# Side-chain changes in a nanobody designed against a pyocin immunity protein

The target is a pyocin immunity protein from the *Pseudomonas putida* group, or possibly one domain of it. Its binding site combines strands bearing aromatic and polar side chains, loops rich in hydrophobic residues, and a helical stretch. The binder is a nanobody of 112 residues.

Target sequence: MNITQLKTYLDNLGRPLDELVAESIFPSGPILEPFPESLSIFIEPVPGLTASFWAETRAFESISVLLVEGFSEAPVYAHALPEPYSVCKSRESALKIFGEPMLSKGPFKMPIVLQELGGWDKFALTSMGYPELAIVVDYDVQLNVTGFAFTVKETGYERDRAEAQSLIAASEPHRS

Starting nanobody: EVQLVESGGGLVQAGGSLRLSCVASGIDYNLENVAWYRQPPGNERDWVATILEIYVKFADSVKGRFTVSRDNAKNTLYLQMNSLEPEDTATYYCWDFRLDIWGQGTLVTVSS

Structure prediction before any mutation:
Amino acid sequence: MNITQLKTYLDNLGRPLDELVAESIFPSGPILEPFPESLSIFIEPVPGLTASFWAETRAFESISVLLVEGFSEAPVYAHALPEPYSVCKSRESALKIFGEPMLSKGPFKMPIVLQELGGWDKFALTSMGYPELAIVVDYDVQLNVTGFAFTVKETGYERDRAEAQSLIAASEPHRS
Amino acid sequence: EVQLVESGGGLVQAGGSLRLSCVASGIDYNLENVAWYRQPPGNERDWVATILEIYVKFADSVKGRFTVSRDNAKNTLYLQMNSLEPEDTATYYCWDFRLDIWGQGTLVTVSS
Repeated sequence: MNITQLKTYLDNLGRPLDELVAESIFPSGPILEPFPESLSIFIEPVPGLTASFWAETRAFESISVLLVEGFSEAPVYAHALPEPYSVCKSRESALKIFGEPMLSKGPFKMPIVLQELGGWDKFALTSMGYPELAIVVDYDVQLNVTGFAFTVKETGYERDRAEAQSLIAASEPHRS
Repeated sequence: EVQLVESGGGLVQAGGSLRLSCVASGIDYNLENVAWYRQPPGNERDWVATILEIYVKFADSVKGRFTVSRDNAKNTLYLQMNSLEPEDTATYYCWDFRLDIWGQGTLVTVSS
């Protein structure tokens, strides 16, 4: 994927799937659902590159690149990435390129059998000219980069979870 | 705080079937990044299955016998276990590996 192709995806995050298909940004091919009535739906333009959409609105929320075979049957992305992503090989590099993460998780407490779960960082893409976007960088246990996800800052899942928590807090007078 | 709760464990004869449930309590959320693990008595936790968005993978020891499904209305992930063998005896756990949240487990005992 060259810089122009990546820029096309980043410029269109947040837009509805039907408009993106009409503009030939995504193919009109099959939409992937992991389970009936999934909250997220997916397109795989090429192996190892996955676009996700919020099912209710069909908004383009994330595009993910898998660089290393993990514990799933997900295919690895076989093509080069543009700089700086092509040289972002470790957590140390990610911190230099993107700055302080907005959110971090891991390494995970009980991943011993799988050993590929070194956690992840979520960064704002402000340094790349996309202040309204974020990047999630995934790591193995040696903190080598295993993948990237370019995402809207708040997904439909995150928004619905926050709304549900707010409604629970407002409607529950007292519980132990 | 989100908690995962497994249920559906019990005693079953070899060749039998059980369906385990993993449900998120506290608030709704999407169970799209979940793994099943099991811990046989006196042994380490072994990987059973992984759900990663559109991808599902099973350990070789359970492939073809175990399947996964989801009920979005109940925010529940299911592990269907068929053709159970005594070697499947274990405490079964679900794990959300994006949030690093484990359930407390449900015991499955398979007798001959």

Every structure and effect on binding described here is computed, a presumably reasonable estimate and not a measurement. Numbering is sequential along each chain and follows no antibody scheme. Changes always concern the binder, and target residues are identified as such. Each mutant is compared with the parent sequence, the best design up to that point.

## 1. Positions 29, 54, 57 and 98

The binder bearing serine in place of Tyr29, proline in place of Ile54, tyrosine in place of Lys57 and tyrosine in place of Arg98 is predicted to perform like the parent sequence, which is retained. The pose shifts. In CDR3, Tyr98 still lies against the target's Trp120 but cannot reproduce arginine's salt bridge to Asp138. New contacts, including those of binder Val56 with target Pro34 and Phe35, may offset the loss.

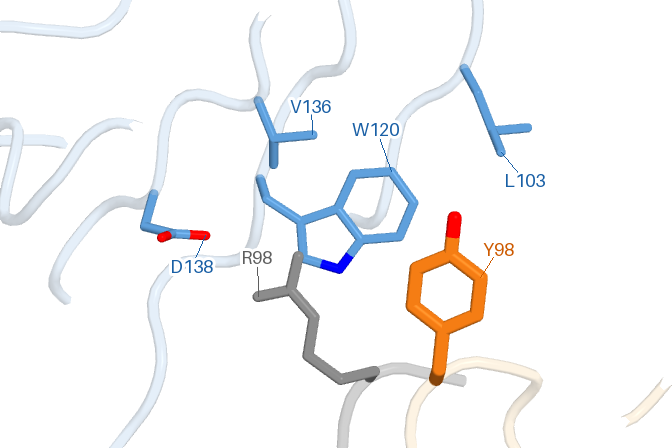
Tyrosine (orange) in place of Arg98 (gray), with the target's Leu103, Trp120, Val136 and Asp138 (blue). Throughout, dashed lines are the polar contacts of just the one model drawn; the text follows the consensus of the predictions, so the two can differ.

## 2. Positions 29, 32, 97 and 100

Should phenylalanine in place of Tyr29, lysine in place of Glu32, leucine in place of Phe97 and glycine in place of Asp100 be adopted, the target is expected to be held about equally tightly. The smaller CDR3 residues loosen contacts with the target's Phe71, Leu117 and Phe108, while Phe29 gains a backbone hydrogen bond to target Tyr157. These effects may cancel, and the parent stands.

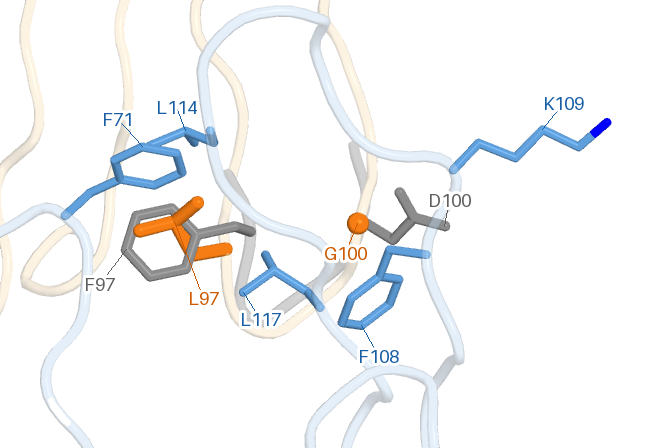
Leucine in place of Phe97 and glycine in place of Asp100, with target Phe71, Phe108 and Leu117.

## 3. Positions 26, 29 and 100

If serine in place of Gly26, phenylalanine in place of Tyr29 and serine in place of Asp100 are tested, the mutant should come out far behind the parent. No reliable complex is predicted, and the changes are dropped. Gly26 has no steady contact to lose, although glycine permits backbone angles that CDR1 may need. The loss of Asp100 beside target Phe108 could also contribute.

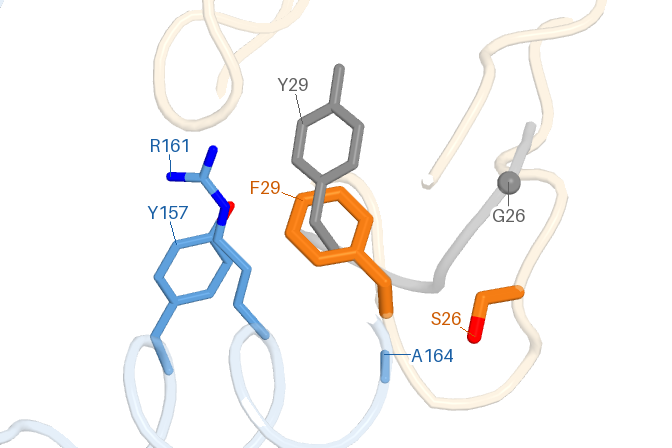
Phenylalanine in place of Tyr29 and serine in place of Gly26, with target Tyr157, Arg161 and Ala164.

## 4. Position 98

Seemingly, with lysine in place of Arg98, predicted affinity is about the same as the parent's, so arginine stays. Arginine lies against the target's Trp120, hydrogen-bonds to it through the backbone and pairs with Asp138. Lysine keeps the charge but only brushes both, suggesting that these close contacts are not decisive here.

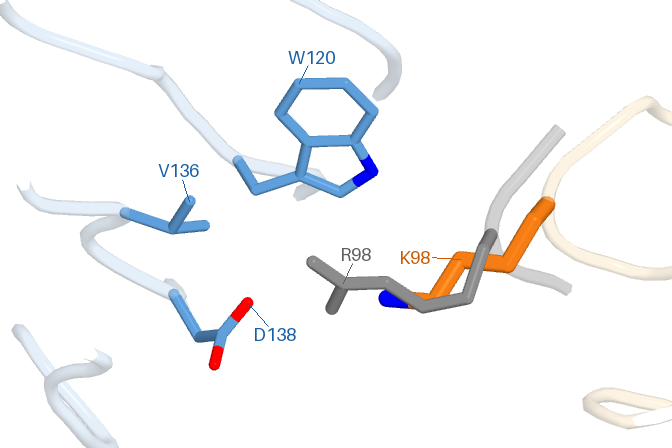
Lysine in place of Arg98, with target Trp120, Val136 and Asp138.

## 5. Positions 50, 52, 54 and 55

Swap in alanine in place of Thr50, valine in place of Leu52, histidine in place of Ile54 and tryptophan in place of Tyr55, and the modelled binder ends up level with the parent, which is kept. Within CDR2, His54 preserves contact with the target's Leu32 and Phe42 and adds Glu33. Trp55 still covers target Ala74 and Pro75 but forfeits the hydrogen bond to Glu44, in an apparently even exchange.

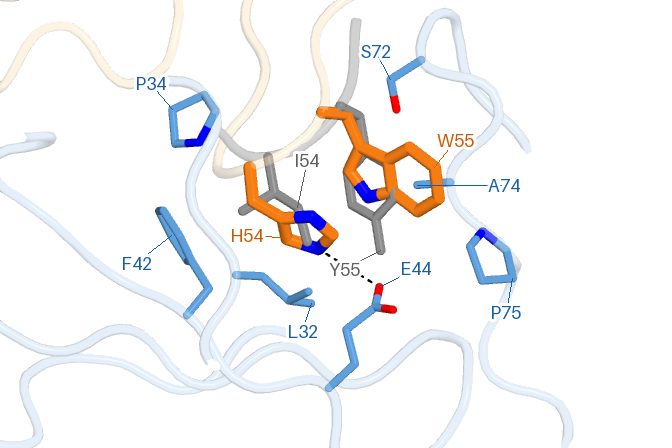
Tryptophan in place of Tyr55 and histidine in place of Ile54, with target Leu32, Phe42, Glu44 and Pro75.

## 6. Position 97

The binder bearing tyrosine in place of Phe97 is predicted to match the parent. Either ring rests against the target's Phe71 and Leu117, and the added hydroxyl finds no evident partner. Phenylalanine remains.

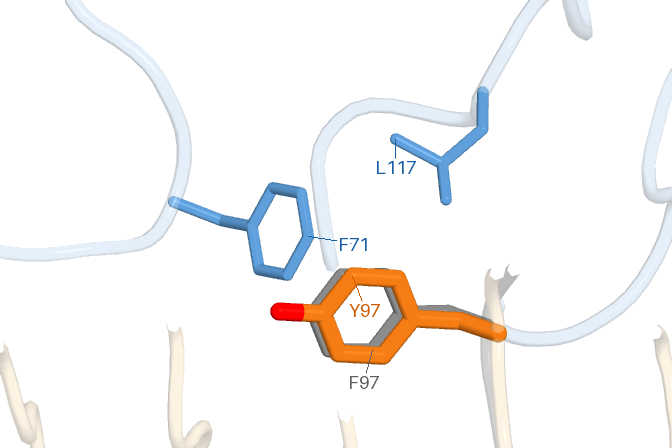
Tyrosine in place of Phe97, with target Phe71 and Leu117.

## 7. Position 29

Should phenylalanine in place of Tyr29 be adopted alone, the target is expected to be held more tightly, and this mutant becomes the parent. Removing the hydroxyl actually lessens contact with the target's Tyr157, so local packing does not explain the gain. The binder may settle better overall: its Glu32 and Thr50 now hydrogen-bond to the backbone of target Ser40 and Phe71, respectively, and its Trp47 reaches Phe71.

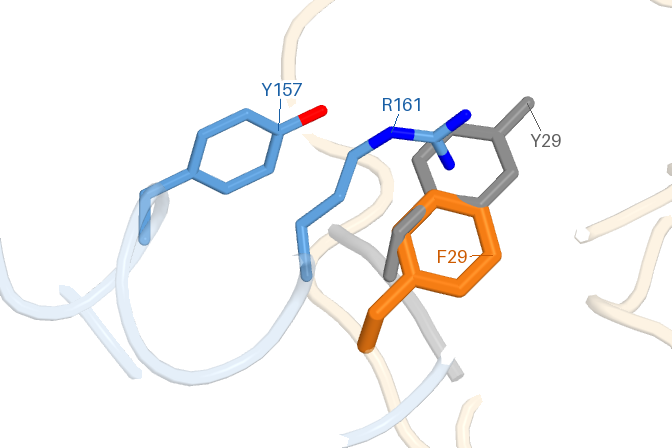
Phenylalanine in place of Tyr29, with target Tyr157 and Arg161.

## 8. Positions 31, 54, 97 and 100

If histidine in place of Leu31, phenylalanine in place of Ile54, leucine in place of Phe97 and glycine in place of Asp100 are tested, the mutant should fall far behind the parent. It finds no dependable placement and is discarded. The CDR3 pair was tolerated in mutant 2, so suspicion falls on His31 or on the bulkier Phe54, at a position facing the target's Leu32 and Phe42.

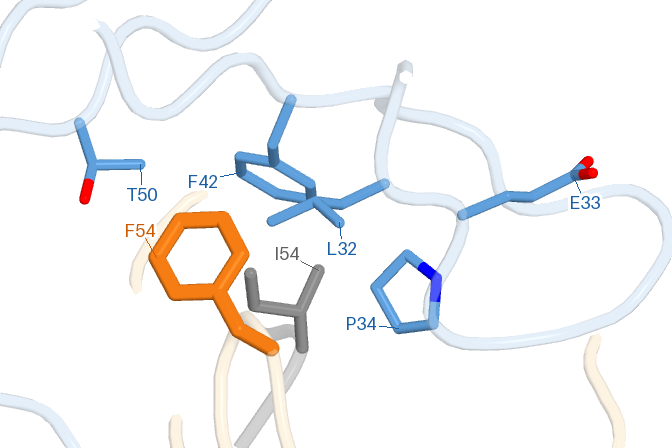
Phenylalanine in place of Ile54, with target Leu32, Pro34 and Phe42.

## 9. Positions 30, 57, 97 and 100

Seemingly, with aspartate in place of Asn30, arginine in place of Lys57, isoleucine in place of Phe97 and glutamine in place of Asp100, predicted affinity is much lower, and the parent stands. Asp30 puts a charge where asparagine meets the target's Leu39 and Tyr157, and Ile97 removes the ring beside target Phe71. Either could hurt, but the modelled complex is too uncertain to assign a cause.

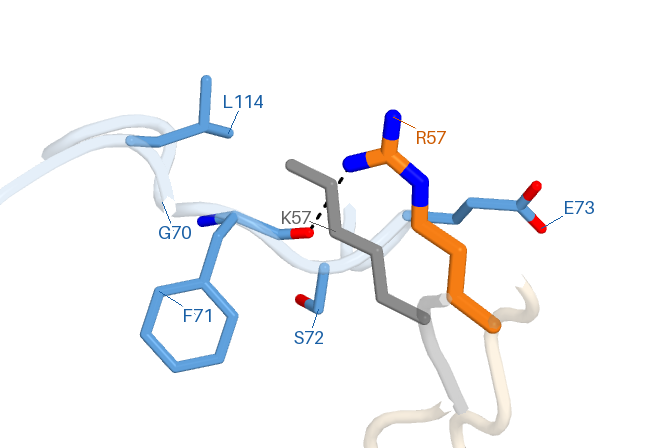
Arginine in place of Lys57, with target Phe71, Ser72 and Glu73.

## 10. Positions 29, 54 and 98

Swap in isoleucine in place of Phe29, phenylalanine in place of Ile54 and lysine in place of Arg98, and the prediction is a far weaker binder, which is set aside. No binding mode emerges clearly. Lysine was neutral in mutant 4, making the lost ring near target Tyr157 or the added bulk near target Phe42 likelier causes.

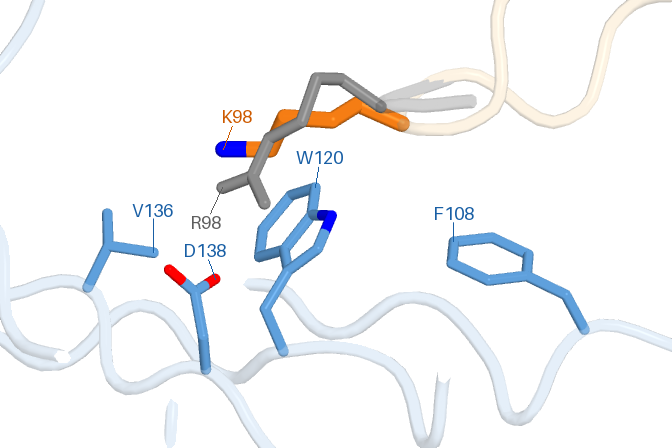
Lysine in place of Arg98, laid onto the parent's pose, with target Phe108, Trp120 and Asp138.

## 11. Positions 29, 53 and 98

The binder bearing leucine in place of Phe29, arginine in place of Glu53 and tryptophan in place of Arg98 is predicted to underperform the parent badly and is not kept. The charge beside the target's Phe42 is reversed, and a bulky neutral ring replaces the partner of target Asp138. Without a trustworthy structure, these effects cannot be separated from that of Leu29.

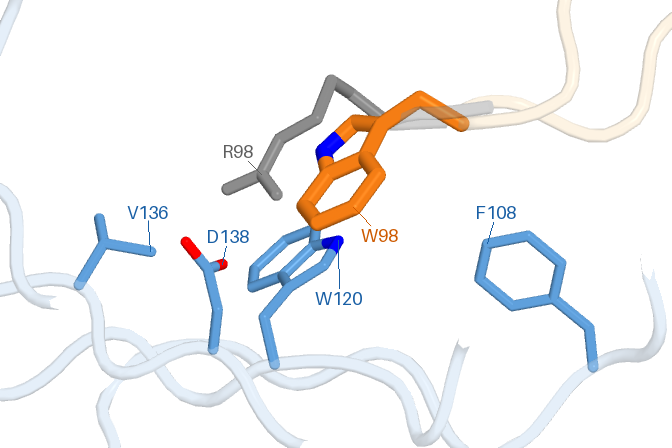
Tryptophan in place of Arg98, with target Phe108, Trp120 and Asp138.

## 12. Position 54

Should phenylalanine in place of Ile54 be adopted alone, the target is expected to be held far more weakly, so isoleucine stays. The complex again becomes uncertain, and this change could by itself account for mutants 8 and 10. With the parent's neighbouring residues, the ring perhaps cannot fit where isoleucine meets the target's Leu32 and Phe42.

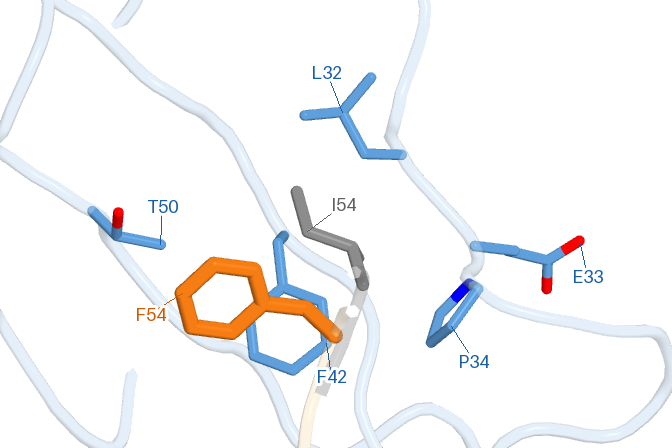
Phenylalanine in place of Ile54, with target Leu32, Phe42 and Thr50.

## 13. Positions 28, 52, 53 and 54

If threonine in place of Asp28 and phenylalanine in place of each of Leu52, Glu53 and Ile54 are tested, the mutant should come out ahead, and it becomes the parent. Thr28 rests against the target's Asp160, where aspartate offered a like charge. Phe52 adds target Ala74, Phe53 extends from target Phe42 to Thr50 and Ser64, and Phe54 adds target Glu33, Glu44 and Thr50.

The ring that was so costly alone is thus accommodated. Adjacent aromatics plausibly reshape CDR2 and cover the strands together, although no single change can take the credit.

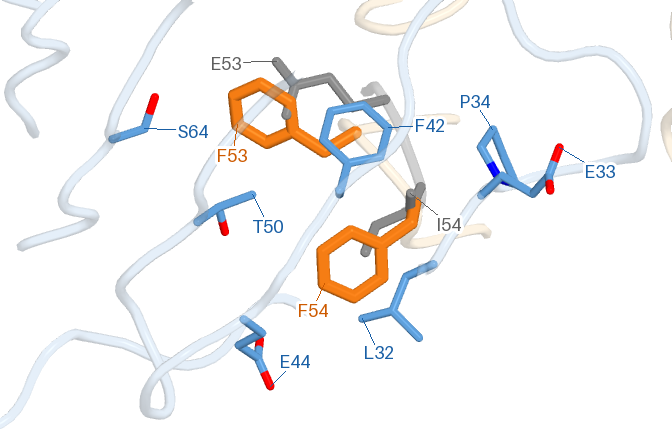
Phenylalanine in place of both Ile54 and Glu53, with target Leu32, Phe42, Glu44, Thr50 and Ser64.

## 14. Position 56

Seemingly, with glycine in place of Val56, predicted affinity is lower, and valine is retained. Valine sits against the target's Pro34, whereas glycine makes no lasting contact. The loss probably reflects this missing hydrophobic contact, and perhaps a more flexible CDR2.

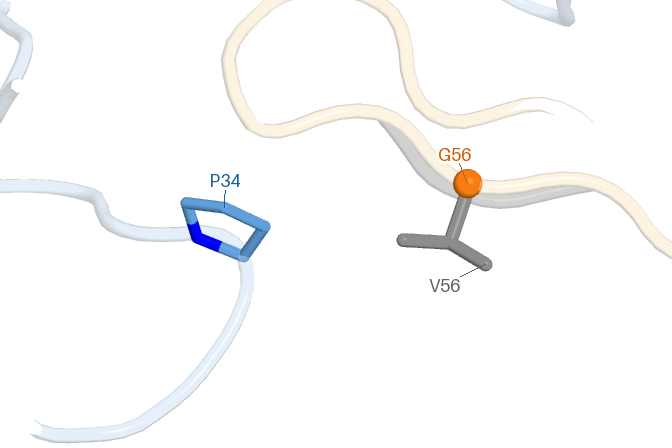
Glycine in place of Val56, with target Pro34.

## 15. Positions 28, 53 and 54

Swap in aspartate in place of Thr28, glutamate in place of Phe53 and proline in place of Phe54, and the modelled binder ends up much weaker, leaving the parent unchanged. The pose shifts, Asp28 leaves the target's Asp160, and Pro54 keeps only target Phe42 and Thr50. Glu53 gains a hydrogen bond to target Tyr157, apparently poor compensation for the lost aromatic coverage.

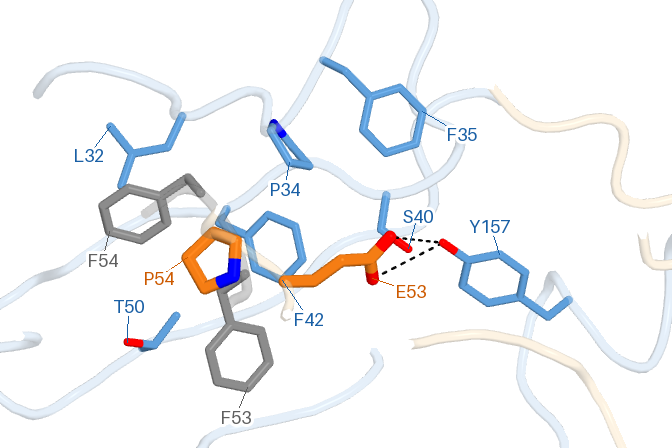
Proline in place of Phe54 and glutamate in place of Phe53, with target Phe42, Thr50 and Tyr157.

## 16. Positions 52 and 98 to 100

The binder bearing serine in place of Phe52, tryptophan in place of Arg98 and valine in place of both Leu99 and Asp100 is predicted to trail the parent by far and is dropped. It cannot be placed reliably. The changes remove the ring beside the target's Ser72 and Ala74 and alter the stretch facing its Trp120, Arg161 and Phe108, so the cause is unresolved.

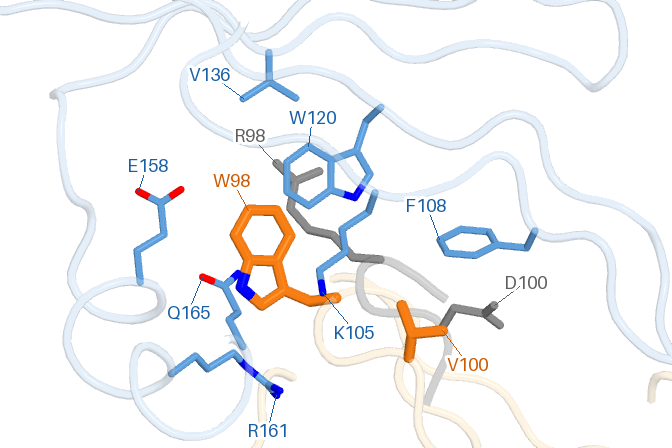
Tryptophan in place of Arg98 and valine in place of Asp100, with target Phe108, Trp120 and Arg161.

## 17. Positions 52 to 54 and 98

Should leucine in place of Phe52, glutamate in place of Phe53, isoleucine in place of Phe54 and tyrosine in place of Arg98 be adopted, the target is expected to be held much more weakly. The parent stands. Restoring the original CDR2 gives up the target's Ala74 at position 52 and its Thr50 and Ser64 nearby. Tyr98 reaches target Tyr157 and Arg161 and hydrogen-bonds to Glu158, but this apparently cannot replace the aromatic patch.

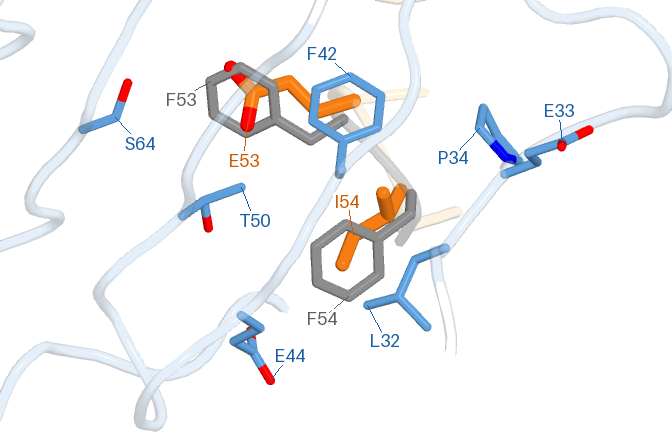
Isoleucine in place of Phe54 and glutamate in place of Phe53, with target Leu32, Phe42, Thr50 and Ser64.

## 18. Positions 55, 57 and 98

If arginine in place of Tyr55, tyrosine in place of Lys57 and lysine in place of Arg98 are tested, the mutant should come out ahead, and all three are carried forward. Arg55 only grazes the target, but Tyr57 adds target Ala74 to Ser72 and Glu73. Lys98 holds target Trp120 and forms the salt bridge to Asp138 that arginine lacks in this parent. Since lysine alone was neutral earlier, the gain may depend on the combination.

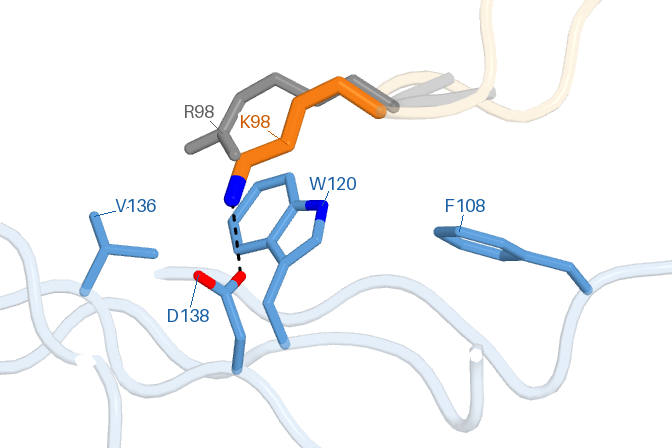
Lysine in place of Arg98, with target Phe108, Trp120, Val136 and Asp138.

## The resulting design and the preferences of the site

Mutant 18 is the best design overall. It is predicted to bind far better than the starting nanobody, although confidence in its interface is only moderate.

Final nanobody: EVQLVESGGGLVQAGGSLRLSCVASGITFNLENVAWYRQPPGNERDWVATIFFFRVYFADSVKGRFTVSRDNAKNTLYLQMNSLEPEDTATYYCWDFKLDIWGQGTLVTVSS

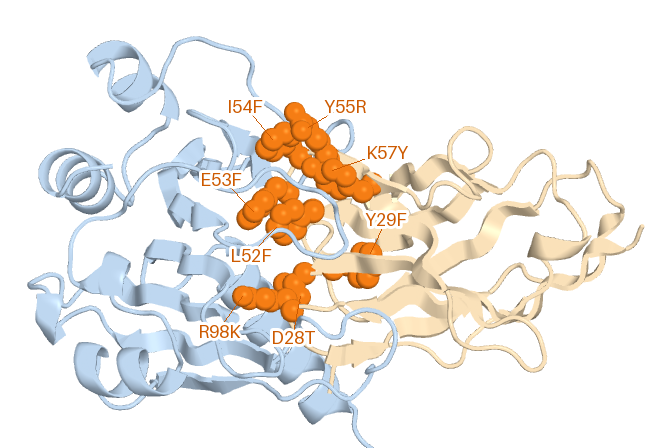
The final complex, with the target in pale blue, the binder in pale orange and side chains that differ from the start as orange spheres.

The predictions favor aromatic coverage of the target's strands around Phe42, Thr50, Ser64 and Leu66, supplied by phenylalanines at binder positions 52 to 54. Beside them, Val56 supplies a hydrophobic side chain for the target's Pro34–Phe35 loop, and Tyr57 lies along target Ser72 to Ala74. In CDR1, phenylalanine is preferred to tyrosine at 29, and neutral threonine at 28 accompanies an improvement.

In CDR3, binder Trp95 and Phe97 meet the hydrophobic loop containing target Leu117, with tyrosine an equal alternative at 97. Lysine or arginine at 98 suits target Trp120 and Asp138, although the salt bridge does not appear essential.

The predictions argue against introducing Phe54 alone, dismantling the aromatic patch once it is established, or reducing Val56 to glycine. Tryptophan at 98 and aliphatic residues at 29 also warrant caution, though they occur only in poorly performing combinations and are never tested alone.